# Mutating a nanobody against an Agromyces ester cyclase

A loop leucine stands out among the charged and polar residues at the site examined here on an ester cyclase from Agromyces. All structures and binding outcomes were estimated by computation, and none was measured.

Target sequence: MQREDVVRSLFDDGWNRGDFGPTADWLGDYRVHVGGRTMELDVPRTDALLARWRIGFPDLRFDVHRIVDAGDEIAVHLTLTGTHLGEWNGHAATGNRVSVPHAMFFRFDGDRLTDIWEVVDTGAMDAQLGA

Starting nanobody: QVQLQESGGGVVGPGGSLRLACAFSGRTLEVKVFAWFRQTPGEERDFVAAIAVDNGRTSYGDFVEGRFTITRDNAKNTVNLQMNFLKPEDTADYYCAALLEDKKGLYELYWGQGTQVTVSS

Structure prediction before any mutation:
Amino acid sequence: MQREDVVRSLFDDGWNRGDFGPTADWLGDYRVHVGGRTMELDVPRTDALLARWRIGFPDLRFDVHRIVDAGDEIAVHLTLTGTHLGEWNGHAATGNRVSVPHAMFFRFDGDRLTDIWEVVDTGAMDAQLGA
Amino acid sequence: QVQLQESGGGVVGPGGSLRLACAFSGRTLEVKVFAWFRQTPGEERDFVAAIAVDNGRTSYGDFVEGRFTITRDNAKNTVNLQMNFLKPEDTADYYCAALLEDKKGLYELYWGQGTQVTVSS
């Protein structure tokens, strides 16, 4: 499996369908950097993160638009969509659709994903939820 | 195809109770969430309640204030909304909805025809 295929599967199989099995060998311990914070994740913690998101957005989906493969680093432009059908970040469910563009930068070392840097406007997402 | 059929609407006095029911037929194993919404003429639909199929987790709109309870009968693919302590502002058309995957793998809400609830003095 090439690194670009790993990134596509992480979204298509993992985040969109709840199956991180196809990419598990690449997801040992990795870090996600977003909004000046860092989360340390592995497969069980990634599953838990998805489960928490799906409380608020049971139909959560990432649509990958383009991938730029630079070898050890892969950049992805994608959109998070979902319907706000549960509590999320202190927001009672609204029934509103969200559509939030993301940029993510994946760093690989050998056959391992080590880091993801995520750029997302969480303020825009909060505004779509009526905050 | 999917079909959603609401029942149980009607007229009730303030402080009264009603129980709405929604029967879902068609692609029953594919539903992830059942939900209730309501709408008054000229306004957007308000979220009332939802129940997740996989774990039974429920959620409610803020205006519910503990007065309504969503439940599900797994064997019949039906979902119910028990509404207690009804207020005149609860007067609306109530819509059942089901969230399920379309042919392209995207999730969409499918809507029933609605049932009218009127709370009058």

Numbering runs sequentially along each chain and follows no antibody scheme. Residues belong to the binder unless labelled as the target's. Each design was made from, and compared with, the best design so far, initially the starting nanobody, which had no reliably predicted binding pose.

## V33→T, A50→Y, L106→V and Y107→R

Together, these mutations across the three binding loops (CDRs) decreased predicted affinity. Neither this design nor the start could be placed reliably on the target, so contacts offered no explanation.

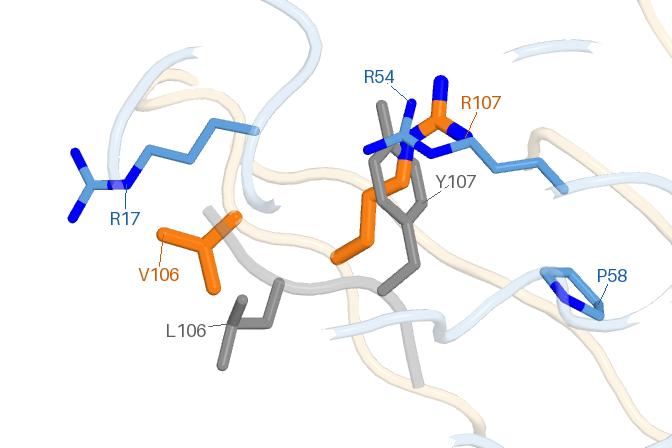
Y107→R and L106→V, with old side chains in gray, new ones in orange, and target R17, R54 and P58 in blue. In every panel, a dashed line is a polar contact in that particular model; the description keeps to bonds found in a majority of the models.

## T28→G, R57→Y, S59→N and Y107→R

This combination ranked far better and was carried forward. A defined pose emerged, with N59 in CDR2 against target G86 and A93. In CDR3, R107 hydrogen-bonded to the backbone of target P58 and, through its own backbone, to target R61. It also lay against target R54 despite their shared positive charge. G28 and Y57 made no consistent contact, although no single mutation could be credited.

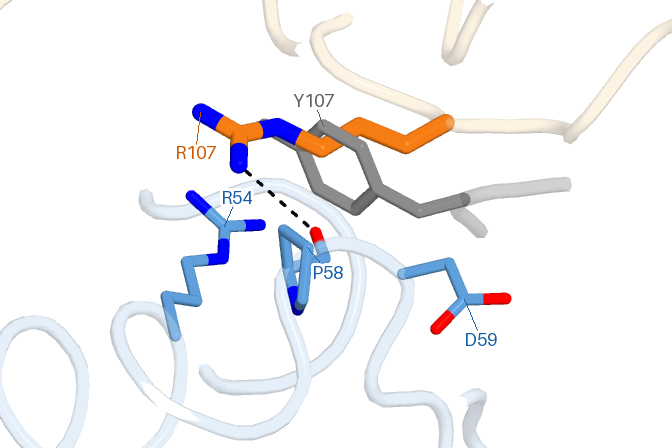
Y107→R beside target R54, P58 and D59.

## L99→W, G105→W, L106→H and R107→N

Predicted affinity fell sharply with these CDR3 mutations, and no reliable pose remained. L99 had rested on target P58 and D59, and L106 on target R61. Two bulky tryptophans may have crowded the interface, while asparagine lacked arginine's reach.

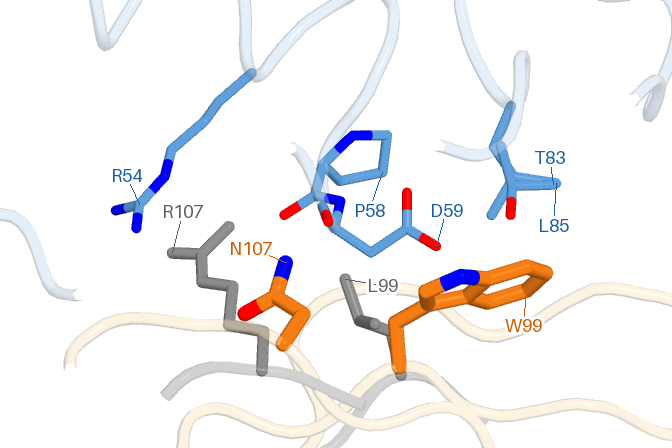
R107→N and L99→W with target R54, P58, D59, T83 and L85.

## N59→S, K104→P, L106→T and R107→Y

This design ranked worse. S59 hydrogen-bonded to the backbone of target L85, P104 met target R17, and Y107 hydrogen-bonded to target R54. However, R107's bond to the target P58 backbone disappeared, and T106 only grazed target R61. These losses may have outweighed the new contacts and the removal of a like-charge pair.

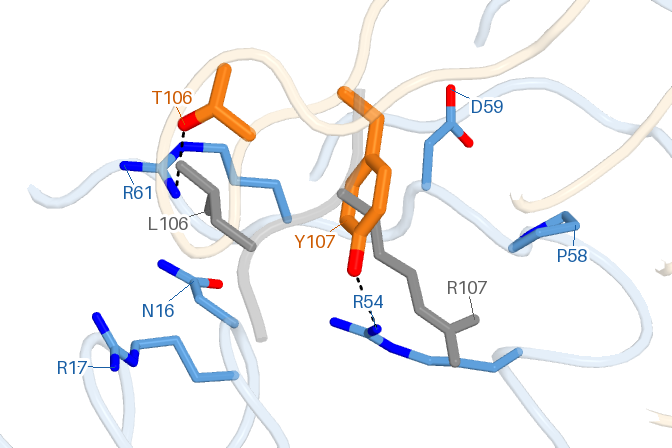
R107→Y and L106→T near target R17, R54, P58, D59 and R61.

## K104→G and E108→D

The two CDR3 mutations greatly decreased predicted affinity. K104 had only brushed target R17, and E108 target R61, so their contacts hardly explained why the pose became uncertain. Glycine may have loosened the loop.

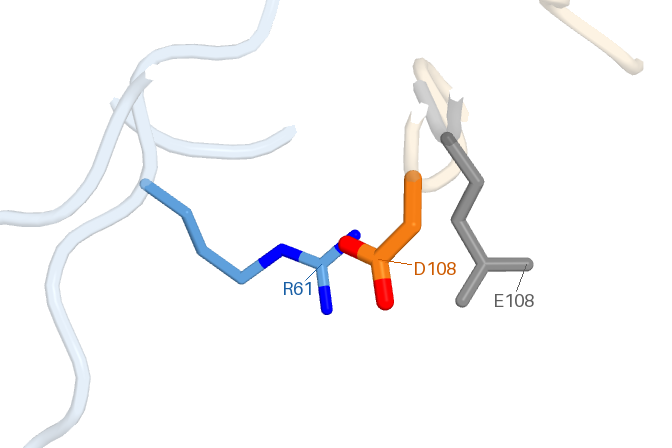
E108→D beside target R61.

## V33→N, G105→W, L106→F and R107→Y

With these mutations, the nanobody ranked far worse and lacked a dependable pose. V33 in CDR1 had offered a nonpolar surface to the ring of target P58. Asparagine may have suited that ring less well, and three consecutive aromatic residues may have overfilled the space around CDR3.

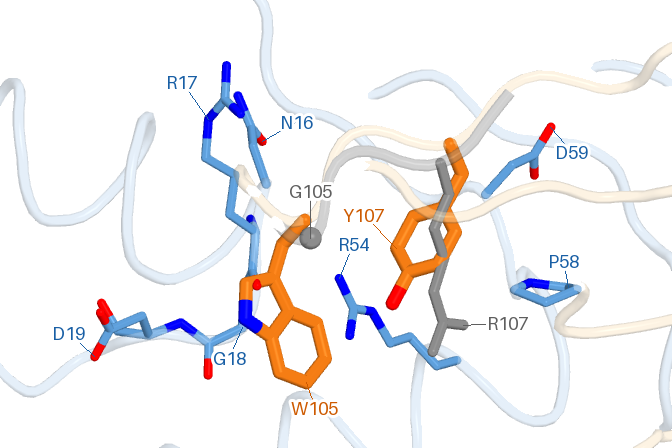
R107→Y and G105→W with target N16, R17, R54, P58 and D59.

## N59→I, G105→A, E108→R and L109→F

A large drop in predicted affinity followed, leaving the pose unresolved. Branched isoleucine may have fitted poorly where N59 had met target G86 and A93. Reversing the charge of E108, near target R61, could also have introduced repulsion.

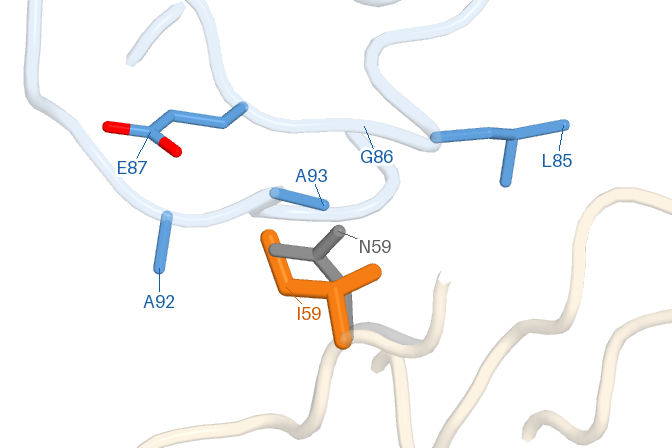
N59→I near target L85, G86, E87 and A93.

## V33→L, N59→L, G105→L and L109→T

This set ranked far worse, with no trustworthy placement. G105 had lightly touched target N16, R17 and R54, and L109 had skimmed target T83 and L85. Leucine may have been too large at position 33 or 105, but the effects could not be separated.

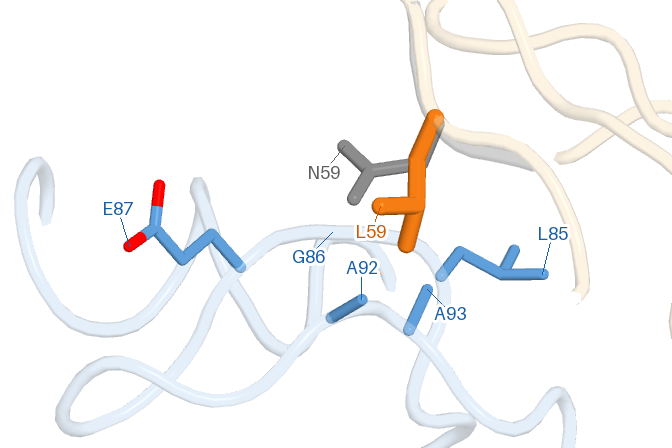
N59→L near target L85, G86, E87 and A93.

## A35→Y, N59→E, L106→Y and R107→I

Predicted affinity decreased steeply, and the pose became uncertain. A35 in CDR1 had just reached target L85, where tyrosine may have lacked room. Isoleucine at 107 could not supply a side-chain hydrogen bond to the target backbone.

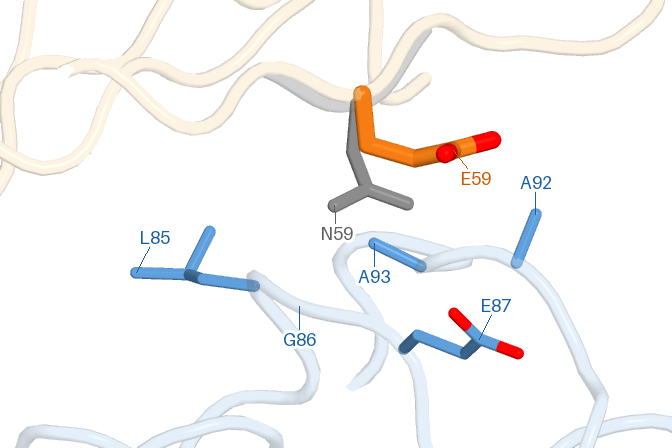
N59→E near target L85, G86, E87 and A93.

## V33→T and L106→D

This pair increased predicted affinity and gave the new best design so far. Whereas L106 had leaned on target R61, D106 formed a salt bridge with target R17. T33 made only light contact with target P58 and L85. An acidic side chain plausibly suited this arginine-rich patch, although the two mutations were not tested separately.

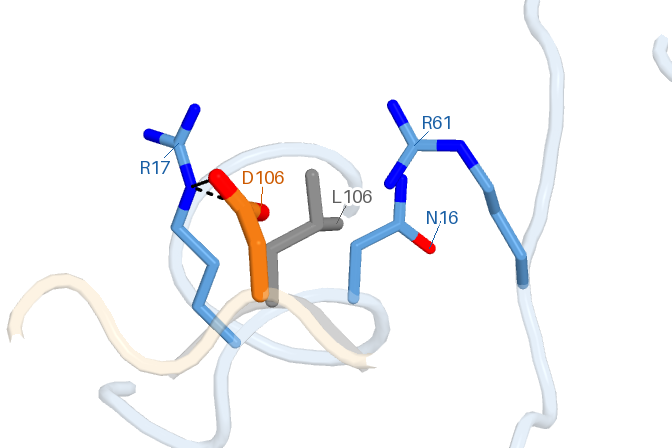
L106→D with target N16, R17 and R61.

## L29→F and L99→V

The design carrying these mutations ranked worse. Position 29 in CDR1 had no consistent target contact before or after. The smaller V99 kept target D59 but exchanged target P58 for T83, and the pose shifted. Binder D54 gained a salt bridge with target R54, but framework F47 lost target T94 and G95, perhaps the costlier change.

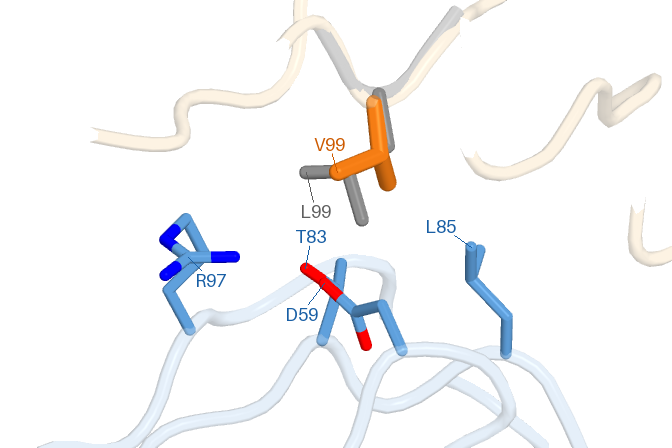
L99→V with target D59, T83, L85 and R97.

## N59→R and L99→M

These mutations lowered predicted affinity substantially. M99 preserved the contacts with target P58 and D59, while R59 traded packing against target G86 and A93 for a salt bridge with target E87. F47 came away from target L85, T94 and G95, suggesting that added charge pairing could not replace a close fit on that loop.

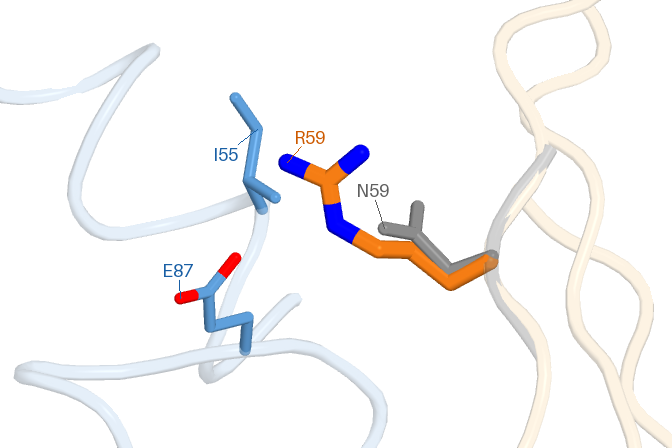
N59→R with target I55 and E87.

## L99→H and G105→A

The resulting design ranked far worse and could not be placed reliably. Polar histidine may have matched target P58 less well than leucine had. Alternatively, even a methyl group at 105 may have disturbed CDR3 near target N16 and R17.

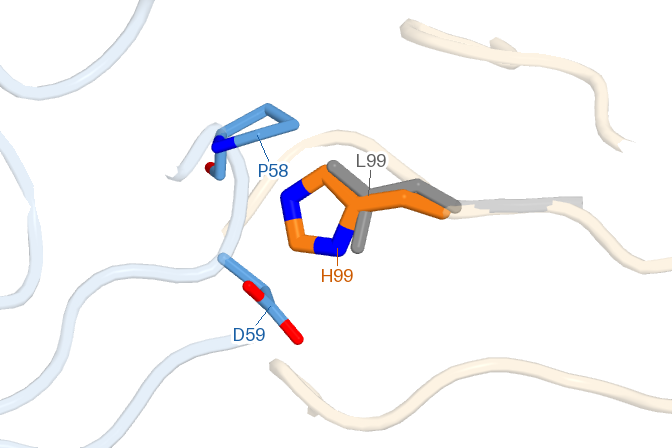
L99→H beside target P58 and D59.

## K104→S and R107→Y

Removing these two positive charges greatly decreased predicted affinity and left no convincing pose. Although both had sat near target arginines, any relief from repulsion apparently mattered less than what was lost, possibly R107's hydrogen bond to the target P58 backbone.

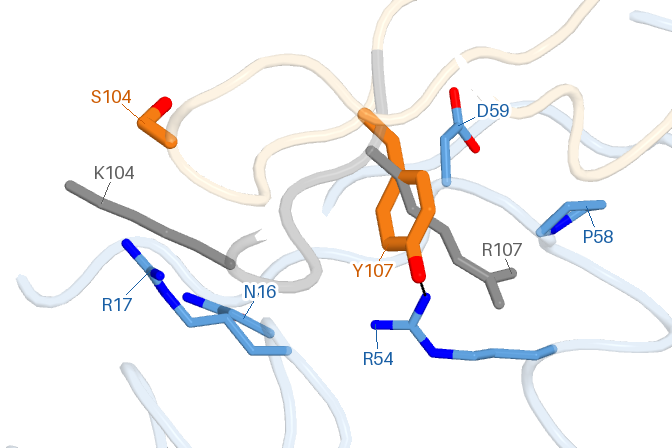
R107→Y and K104→S with target N16, R17, R54, P58 and D59.

## D106→W and R107→S

This double mutation ranked worse. W106 found no stable contact to replace the salt bridge with target R17, while S107 hydrogen-bonded to target D59. The pose shifted and F47 lost target L85, T94 and G95, suggesting that these CDR3 residues had helped position the framework.

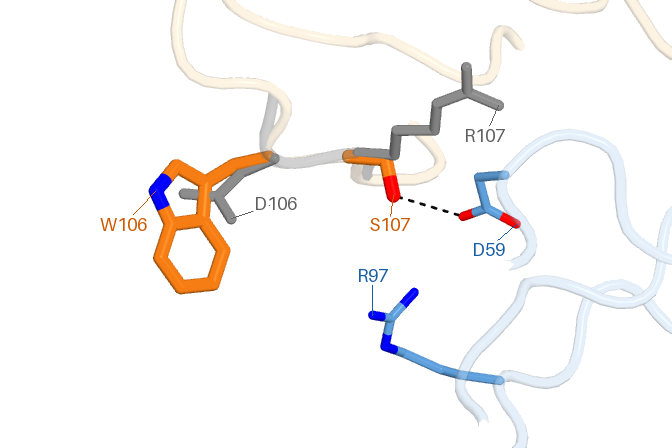
R107→S and D106→W with target D59 and R97.

## K104→R and R107→K

Swapping lysine and arginine caused a large decrease in predicted affinity. In a shifted pose, R104 sat near the like charge of target R17. K107 remained close to target R54 and touched target D59, but lacked the bond to the target P58 backbone. Side-chain shape and hydrogen bonding thus seemed to matter beyond net charge.

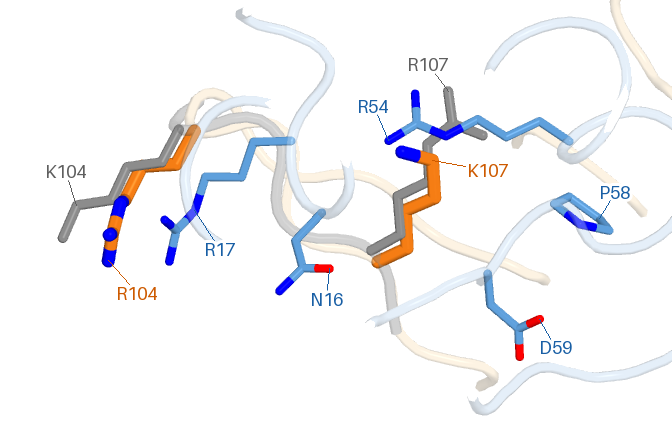
R107→K and K104→R with target N16, R17, R54, P58 and D59.

## A50→L and G105→F

Enlarging these two small residues made the design rank far worse, with no dependable pose. A50 in CDR2 had already fitted against target L85, so leucine may have forced the surfaces apart. Phenylalanine at 105 could equally have distorted CDR3.

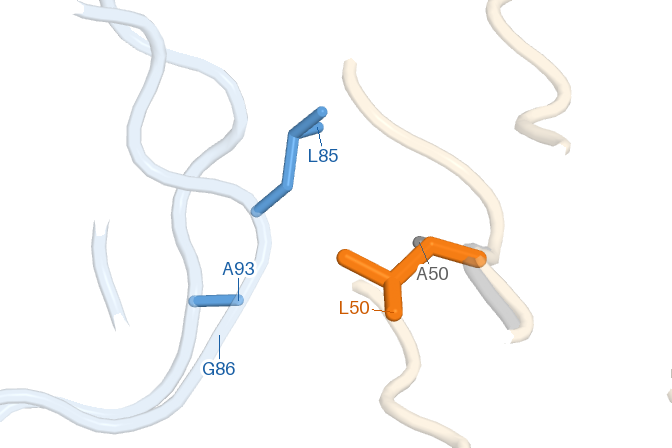
A50→L beside target L85, G86 and A93.

## L29→F and L99→I

Predicted affinity increased, and both mutations were kept. I99 retained target P58 and D59 and also reached target L85. T33 settled against target P58 and L85, and D106 added a salt bridge with target R61. F29 made no consistent contact. The earlier L29→F and L99→V design differed only at 99, so isoleucine was favored over valine, probably because its extra carbon better filled the space.

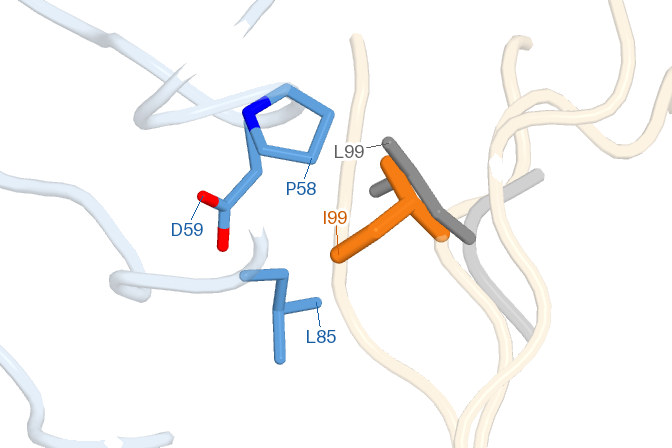
L99→I with target P58, D59 and L85.

## The final design and what the target favors

This last design was the best overall and ranked far better than the start. It carried T28→G, L29→F, V33→T, R57→Y, S59→N, L99→I, L106→D and Y107→R.

Final nanobody: QVQLQESGGGVVGPGGSLRLACAFSGRGFEVKTFAWFRQTPGEERDFVAAIAVDNGYTNYGDFVEGRFTITRDNAKNTVNLQMNFLKPEDTADYYCAAILEDKKGDRELYWGQGTQVTVSS

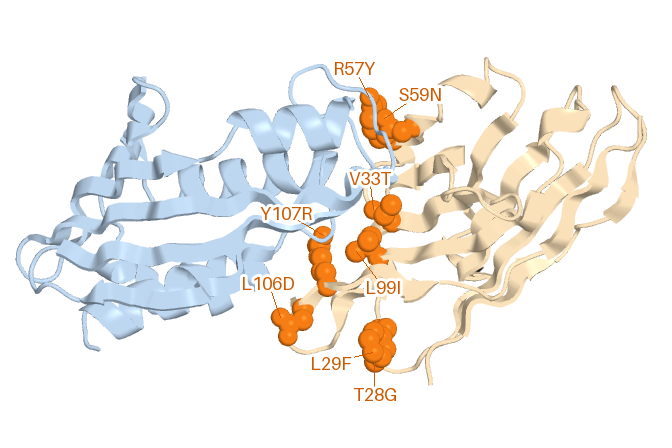
The final complex, with the target in pale blue, the binder in pale orange, and side chains that differ from the start as orange spheres.

The predictions favor a snug, largely nonpolar surface around target L85, built from isoleucine at 99, compact T33 and A50, and the aromatic framework residues F37 and F47. Asparagine at 59 adds a hydrogen bond to that leucine's backbone. In CDR3, they favor aspartate at 106 to pair with target R17 and R61, and arginine at 107 to reach the target P58 backbone despite the nearby positive charge.

They argue against enlarging A35 or A50, replacing G105 or R107, and gaining salt bridges at the expense of F47's packing. Because mutations were always made in combination, these preferences for individual positions remain inferences.